# Fitting a minibinder to a DinB-like protein

How do you cover a surface where aromatic rings and greasy side chains sit among histidines, lysines and an aspartate? A binder has to bury the nonpolar parts without stranding the polar groups beside them. That is the problem on this DinB-like domain-containing protein from Bacteroidota, where the site spans both helices and loops.

The target sequence, which may be a single domain: MTEIEMLSKQTHDTYQWIYNLIDSIPEEKWNETPEVLESNVTWQVGHLIISIYYHSILVVKGHQKDVLKLVPIKKYSDLYTFYSSPRNSTGKFSLRELKNHLDIIVKKSIEIINSLAPEELKNELVPGKVEHPVAKTKFEAIDWNIKHTMWHCGQLASLKRILGNPYQFEIKKVEKM

The starting 63-residue minibinder: MVSIDEAAEAAAFLFQGPDGYPSADEERVKRAEAIAAEYAKQTGLPSIQDVVYDLLFGDSDDQ

Predicted structure:
């Protein structure tokens, strides 16, 4: 397995965990914000949309005009950063919009990873006004995106436990792969 | 006067946080907000959200 194939598989599997978790949480509970977590499903999805764009798309290949026409990236940045309050971000997008935007972002992310020549993984990130807070190379940014996405999947699992039944791992669904 | 490096550190914190989870450390959040707010004032940006977007997502045409 090449480094690109490994990163692509790990990224795809991580995105599958997002869908397994959010599809199992009733849509009417997406805006419930347990005080102990100070978070909700809507915010988690919005934050994943903007974070995946930043870490796996923007700093790797630059702004993608096709994505920018379909997904209001600035609005996601304004609403779903750590600075933003999860309670203040509810009702700004419909759940259908959130899911559609997530689909667009995760698809583009995988396309970009698969488009890289192996030697590009050692390259510096696309220059911006500031350096990436964690990564110096395209490999490190894509690797961070995997880790950061799973970190938020852990928070989604905690939300699921508090809002309803704990997530039941479908080992046959995940492990038969 | 807030340097671009100080503003970048504040913006990165406001975007992700140190552990990707809302922090209980209100002092650190308020400090990052104050730095970003001062940078917004220095550069004519209308909000802290615009500072985060400009620094992390902005083009470096003049850089």
């Amino acid at each position: 397995m090449t480094e690109i194939e490994m990163l692509s598989k790990q990224t795809h599997d991580t995105y599958q965990w997002i869908y397994n978790l959010i599809d199992s949480i009733p849509e009417e509970k997406w805006n419930e914000t347990p005080e102990v977590l100070e978070s909700n499903v809507t915010w988690q999805v919005g934050h994943l949309i903007i974070s995946i764009y930043y870490h796996s798309i923007l700093v790797v290949k630059g702004h993608q005009k096709d994505v920018l026409k379909l997904v209001p990236i600035k609005k996601y940045s304004d609403l779903y950063t750590f600075y933003s309050s999860p309670r203040n971000s509810t009702g700004k997008f419909s759940l259908r919009e959130l899911k559609n935007h997530l689909d667009i972002i995760v698809k583009k992310s995988i396309e970009i990873i698969n488009s890289l020549a192996p030697e590009e993984l050692k390259n510096e990130l696309v220059p911006g006004k500031v350096e990436h807070p964690v990564a110096k190379t395209k490999f490190e940014a894509i690797d961070w995106n995997i880790k950061h996405t799973m970190w938020h999947c852990g928070q989604l699992a905690s939300l699921k436990r508090i809002l309803g039944n704990p997530y039941q791992f479908e080992i046959k669904k995940v492990e038969k792969m | 006067m807030v340097s671009i490096d100080e503003a970048a550190e504040a913006a990165a914190f406001l975007f992700q946080g140190p552990d990707g989870y809302p922090s209980a450390d209100e002092e650190r959040v308020k400090r990052a907000e104050a730095i970003a707010a001062e940078y917004a004032k220095q550069t004519g940006l209308p909000s802290i959200q615009d500072v985060v977007y400009d620094l992390l997502f902005g083009d470096s045409d003049d850089q």

All structures and binding effects here are computed, not measured. Each round changes the template, meaning the best binder so far.

## Helices 2 and 3

Round 1 is Y53->A, in the binder's helix 3, where the tyrosine lies against target I73, K74 and S77. The change appears severely detrimental to predicted binding. The binder can no longer be placed reliably, which suggests that the ring is an anchor and a methyl group cannot cover the same surface. The starting design remains the template.

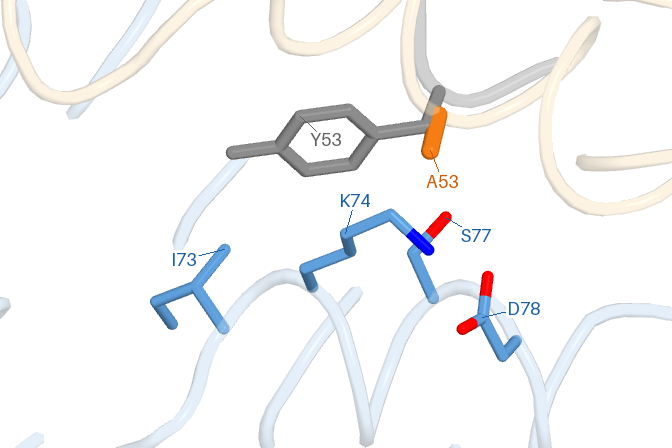
Y53->A beside target I73, K74, S77 and D78, with the old side chain gray, the new one orange and target residues blue. Here and below, any dashes link polar atoms that lie close in one sampled model; the description keeps to bonds found in a majority of the models.

Round 2 makes V29->T in helix 2, where valine rests on target F82. Under this change, predicted affinity hardly moves, so valine stays. Threonine has a similar shape but only grazes F82, so this contact probably contributes little.

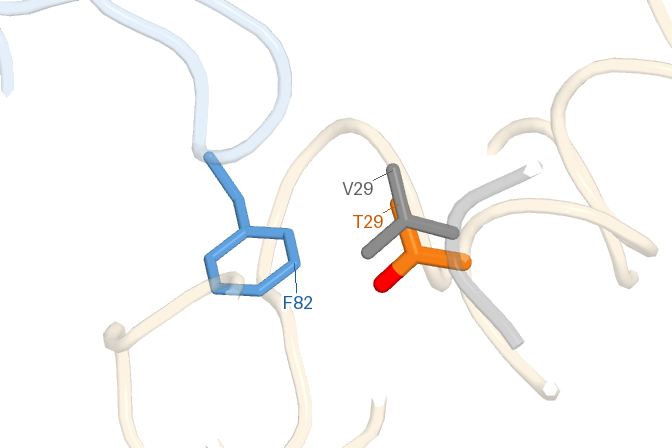
V29->T beside target F82.

Next, let's talk about E33->K, a charge reversal at a helix 2 glutamate that leans on target Y83. It makes little difference to modelled binding and is not kept. Lysine finds no lasting partner, so the glutamate's contact seems dispensable.

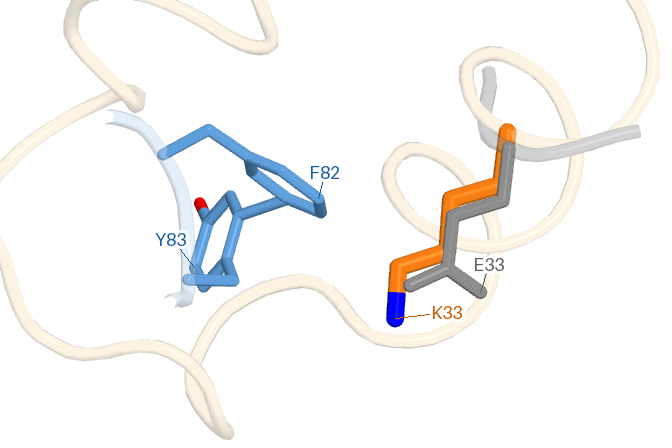
E33->K near target F82 and Y83.

Round 4 tries L55->A, shortening a helix 3 leucine that covers target V130. Following this, the binder is predicted to bind far more weakly, and leucine is retained. Alanine scarcely reaches target K129 and V130. Binder L56 picks up V130 and P18 meets target Y83, but A12 loses target P133. The leucine likely supplies hydrophobic bulk that seats the binder against this loop.

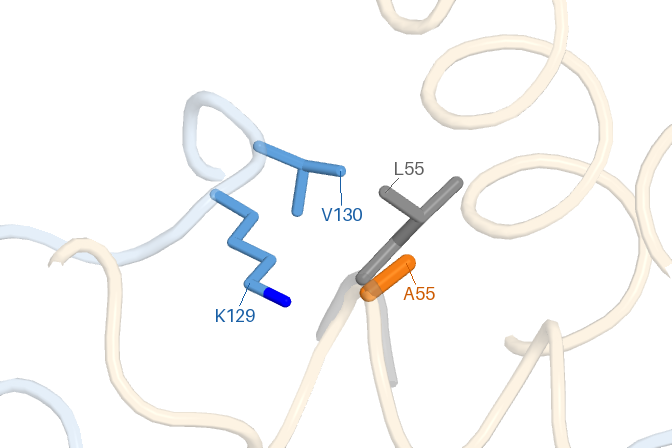
L55->A beside target K129 and V130.

## Helix 1 and the binder's loops

Round 5 brings A12->F to helix 1, where alanine touches only target P133. The change appears beneficial to predicted binding and enters the template. Phenylalanine keeps P133 and also reaches target Y54. A flat ring suits both proline and tyrosine, and probably fills space that alanine leaves empty.

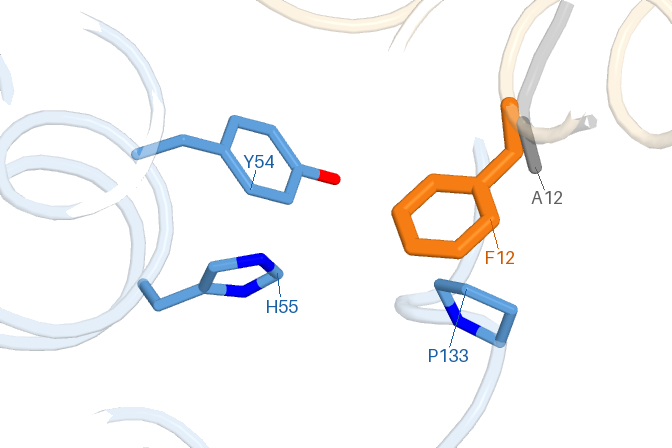
A12->F among target Y54, H55 and P133.

Round 6 combines F12->Y, Y53->Q and S60->W. In the template, F12 sits on target Y54 and P133, binder Y53 on target I73 and K74, and the tail's S60 on target P127 and G128. Under these changes, predicted affinity moves downward, and none is kept. Y12 hydrogen-bonds to target H55, Q53 to target S77, D78 and the K74 backbone, and W60 shifts to target H63, I73 and K74. Meanwhile, binder D50 loses its salt bridge to K74, and L55 leaves target V130. The new bonds may not repay those losses, though no single change can be blamed.

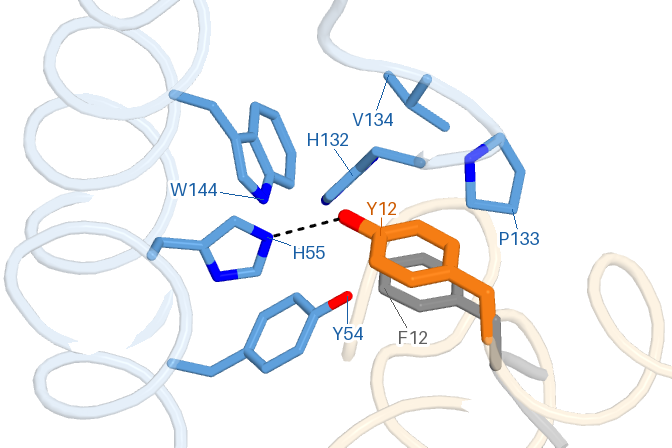
F12->Y among target Y54, H55, H132, P133, V134 and W144.

Round 7 is A8->I, at a helix 1 alanine resting on target V130. It hurts modelled binding, so alanine stays. Isoleucine still meets V130, but binder I4 no longer does. The branched side chain may act as a wedge where the fit is already close.

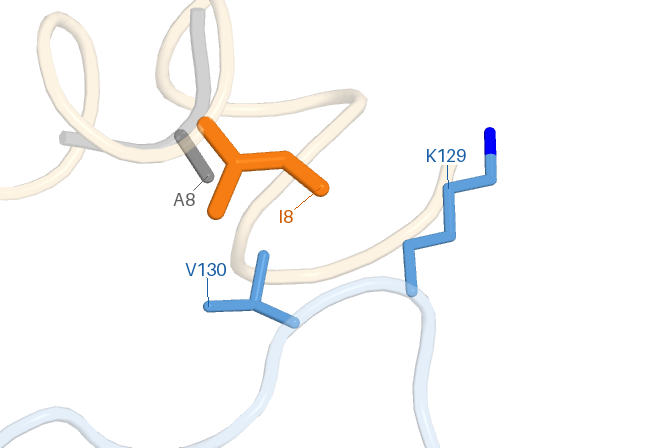
A8->I beside target K129 and V130.

Round 8 groups F15->I, D19->N and S60->Y. F15 nestles among target I50, Y54 and T81, the loop residue D19 brushes target W151, and S60 lies on target P127 and G128. Following these changes, the binder is expected to bind about as strongly as before, and the template stands. I15 retains only T81, adding a backbone hydrogen bond to it, and N19 stays peripheral. Y60 extends its reach to target L58, V59 and V126. Gains at the tail may offset losses at position 15.

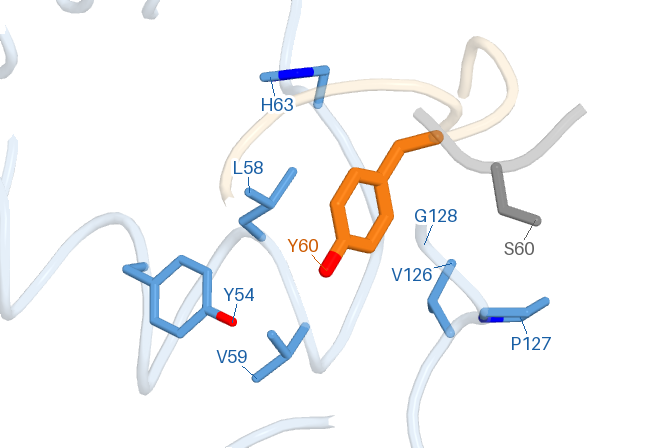
S60->Y near target L58, V59, V126, P127 and G128, with the old binder laid onto the new pose.

Round 9 makes Q16->E, P22->Q and S60->K. Q16, at the end of helix 1, has a backbone-mediated hydrogen bond with target H47. The loop's P22 skims target E38 and F82, and S60 rests on target P127 and G128. The set appears beneficial to predicted binding, and all three join F12 in the template. E16 hydrogen-bonds to target H55 and W144 and lies against W144 and H148, while F12 gains target V134. Q22 has no persistent partner, and K60 keeps serine's contacts. A carboxylate suits the NH groups of histidine and tryptophan, so E16 is a plausible cause, but it is not tested alone.

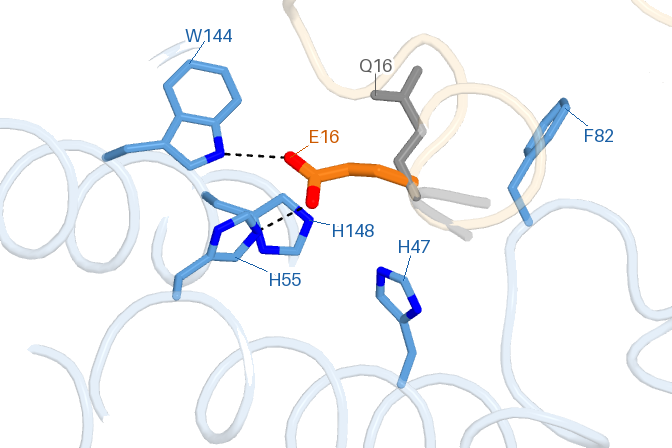
Q16->E among target H47, H55, F82, W144 and H148.

## Along helix 3

Round 10 tries Y53->F, removing the hydroxyl from the binder ring that covers target I73 and K74. Under this change, predicted affinity is essentially level, so tyrosine stays. Phenylalanine holds both contacts and adds target S77, though F12 loses target V134. Taken with the alanine result, this suggests that the ring matters and the hydroxyl is optional.

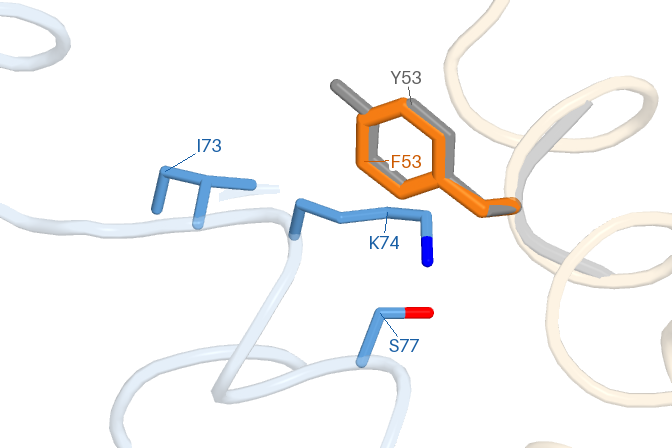
Y53->F beside target I73, K74 and S77.

Round 11 is Q49->L, at a glutamine lying against target D78. It badly hurts modelled binding and is dropped. Leucine touches D78 and target Y83. In helix 1, F12 trades target H55 and V134 for Y54 and E131, and F15 loses its backbone hydrogen bond to target F82. Leucine's bulk may disturb the way the binder sits, but its own contacts don't explain so large a loss.

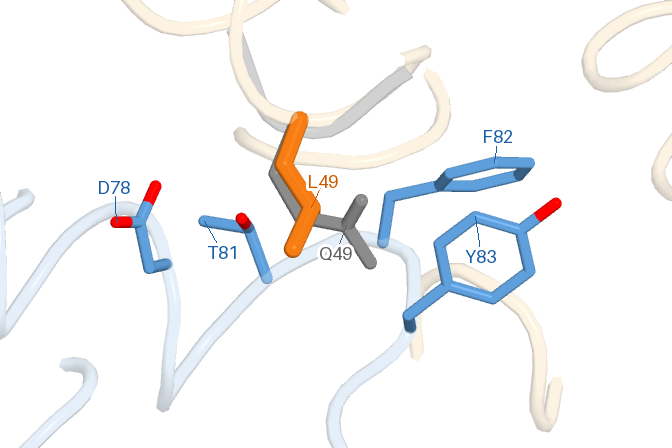
Q49->L near target D78, T81, F82 and Y83.

Round 12 makes V52->I, enlarging a valine that just reaches target S77. Following this, predicted binding is about as strong as before, and valine remains. Isoleucine only skims target S77, T81 and Y83. Binder Q49 gains contact with Y83 while E33 loses a hydrogen bond to it. The extra carbon probably buries too little to matter.

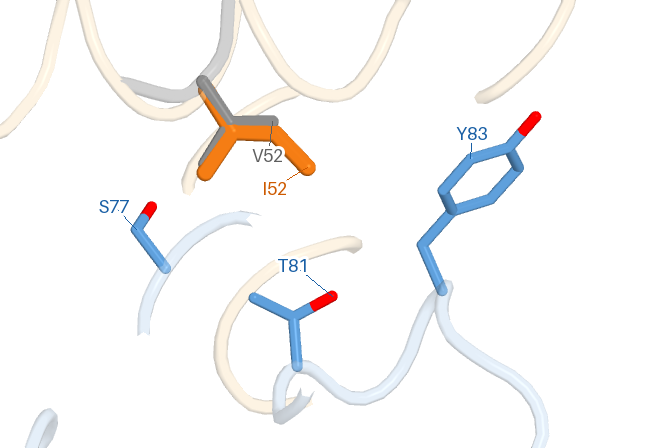
V52->I near target S77, T81 and Y83.

Round 13 combines D19->P, Q49->P and Y53->F. D19 now grazes target W144, Q49 rests on target D78, and binder Y53 covers target I73 and K74. The combination appears inconsequential for predicted binding and is not adopted. Both prolines keep the old contacts, and F53 again adds target S77. Since proline also lacks glutamine's amide, leucine's penalty at 49 more likely reflects its shape than the loss of that group.

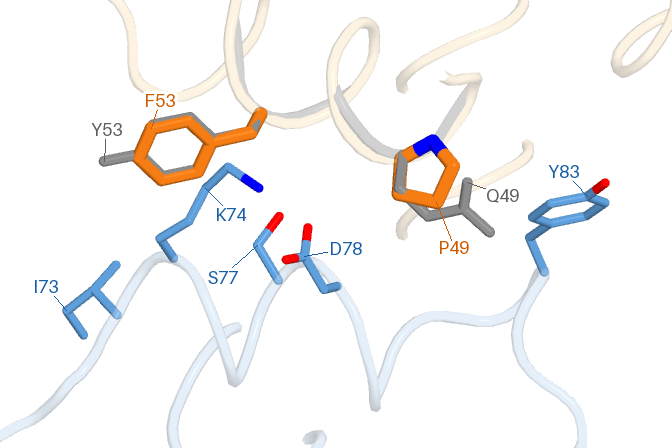
Y53->F and Q49->P near target I73, K74, S77, D78 and Y83.

## The histidine patch and flanking loops

Round 14 makes E16->L, D19->L and V52->Y. E16 hydrogen-bonds to target H55 and W144, while D19 and V52 lightly touch target W144 and S77, respectively. Under these changes, predicted affinity moves sharply downward, so the template holds. Both leucines turn to target P133, L19 also meets V134, and Y52 lands on target T81. F12 loses target H55 and V134. Giving up the glutamate's hydrogen bonds is a likely cost, although the other changes could contribute.

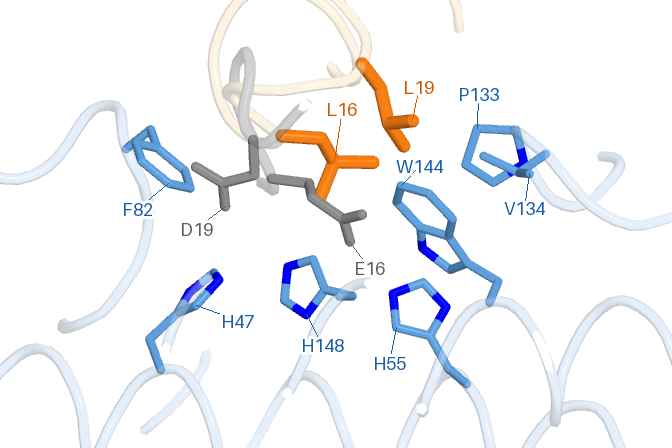
E16->L and D19->L near target H55, P133, V134, W144 and H148.

Round 15 is K60->R, where the tail's lysine lies along target P127 and G128. It leaves modelled binding much the same, and lysine stays. Arginine carries the same charge and touches the same residues, so its guanidinium seems to offer nothing extra.

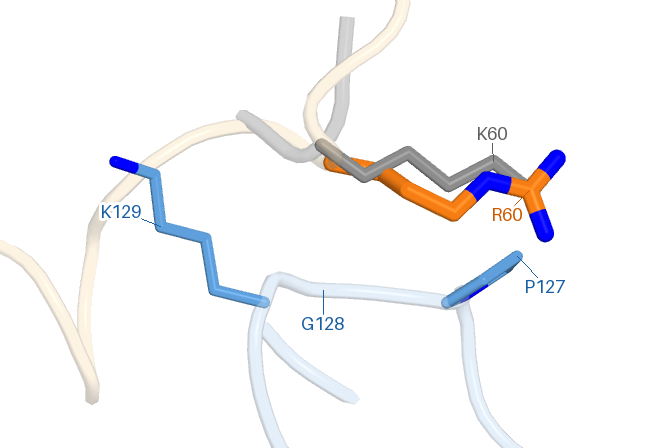
K60->R beside target P127, G128 and K129.

Round 16 groups F13->M, L14->F and G17->Y around the end of helix 1. F13 rests on target F82 and G17 skirts it. L14 touches target Y83 and pairs backbone to backbone with both F82 and Y83. Following these changes, the binder is predicted to bind more weakly, and they are discarded. F14 touches both rings but loses the backbone bond to Y83, and F15 loses its own to F82. M13 and Y17 make only glancing contacts. Disrupted backbone pairing may be responsible, though the changes cannot be separated.

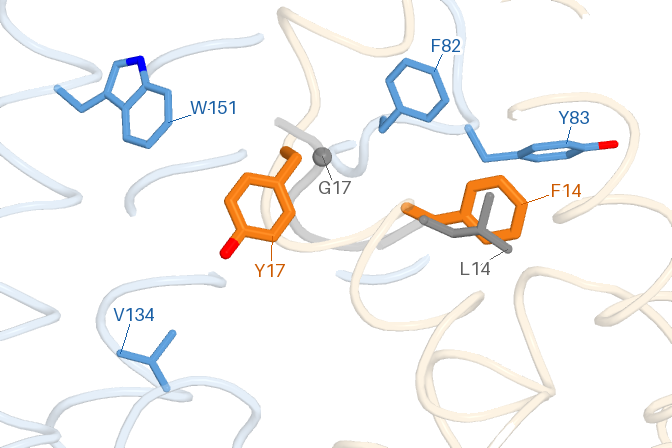
L14->F and G17->Y near target F82, Y83, V134 and W151.

Round 17 tries F15->D, replacing a ring set among target I50, S51, Y54 and T81. The change appears detrimental to predicted binding, so phenylalanine stays. Aspartate keeps the backbone bond to target F82 but none of the packing, and E16 switches from target H55 to H47. With isoleucine tolerated in round 8's combination, the pocket seems to need nonpolar character more than a ring as such.

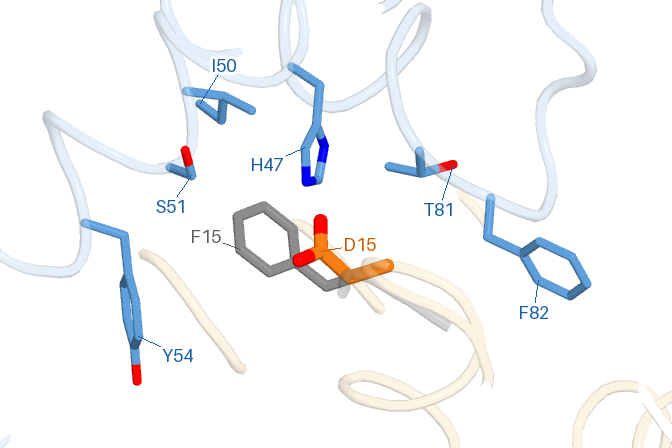
F15->D among target H47, I50, S51, Y54, T81 and F82.

Round 18 combines E16->Y, E33->L and L56->K. E16 hydrogen-bonds to target H55 and W144, E33 does so to target Y83, and helix 3's L56 lies on target Y54. Under these changes, predicted affinity falls steeply, and the template is unchanged. No dependable bound arrangement emerges. Crowding at 16 or burying a charge at 56 could each be responsible, while round 3 makes position 33 a weaker suspect.

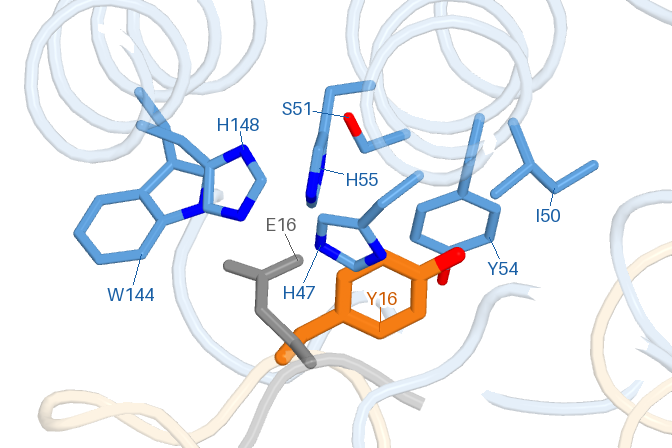
E16->Y near target H47, Y54, H55, W144 and H148, with the variant laid onto the earlier design's pose.

## What the target asks of a binder

The best design comes from round 9 and carries A12->F, Q16->E, P22->Q and S60->K. It is predicted to bind better than the start, with a confidently modelled interface.

Its sequence: MVSIDEAAEAAFFLFEGPDGYQSADEERVKRAEAIAAEYAKQTGLPSIQDVVYDLLFGDKDDQ

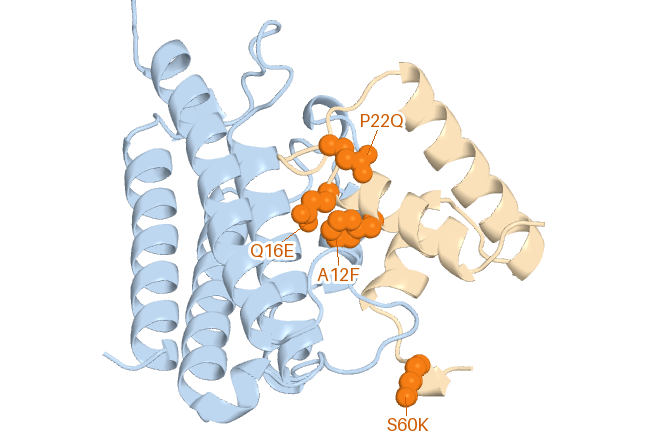
The whole final complex, with the target pale blue, the binder pale orange and side chains that differ from the start as orange spheres.

The predictions favor a set of well-fitted hydrophobic anchors. On the binder, that means phenylalanine at 12 against target P133, a nonpolar side chain at 15 near target I50 and Y54, an aromatic ring at 53 over target I73 and K74, and leucine at 55 on target V130. Position 8 does better with alanine than with isoleucine.

Among polar features, they favor glutamate at 16 facing target H55 and W144, and backbone pairing from binder 14 and 15 to the target's F82 and Y83 loop, although both rest on grouped changes. Binder F57 and the salt bridges from D50 and D54 to target K74 and K129 also feature in the model, but those residues are never varied.

Binder positions 29, 33, 52 and 60 tolerate the single changes tried. The predictions argue against cutting 53 or 55 down to alanine, putting aspartate at 15 or leucine at 49, and, less certainly, placing a bulky uncharged residue at 16.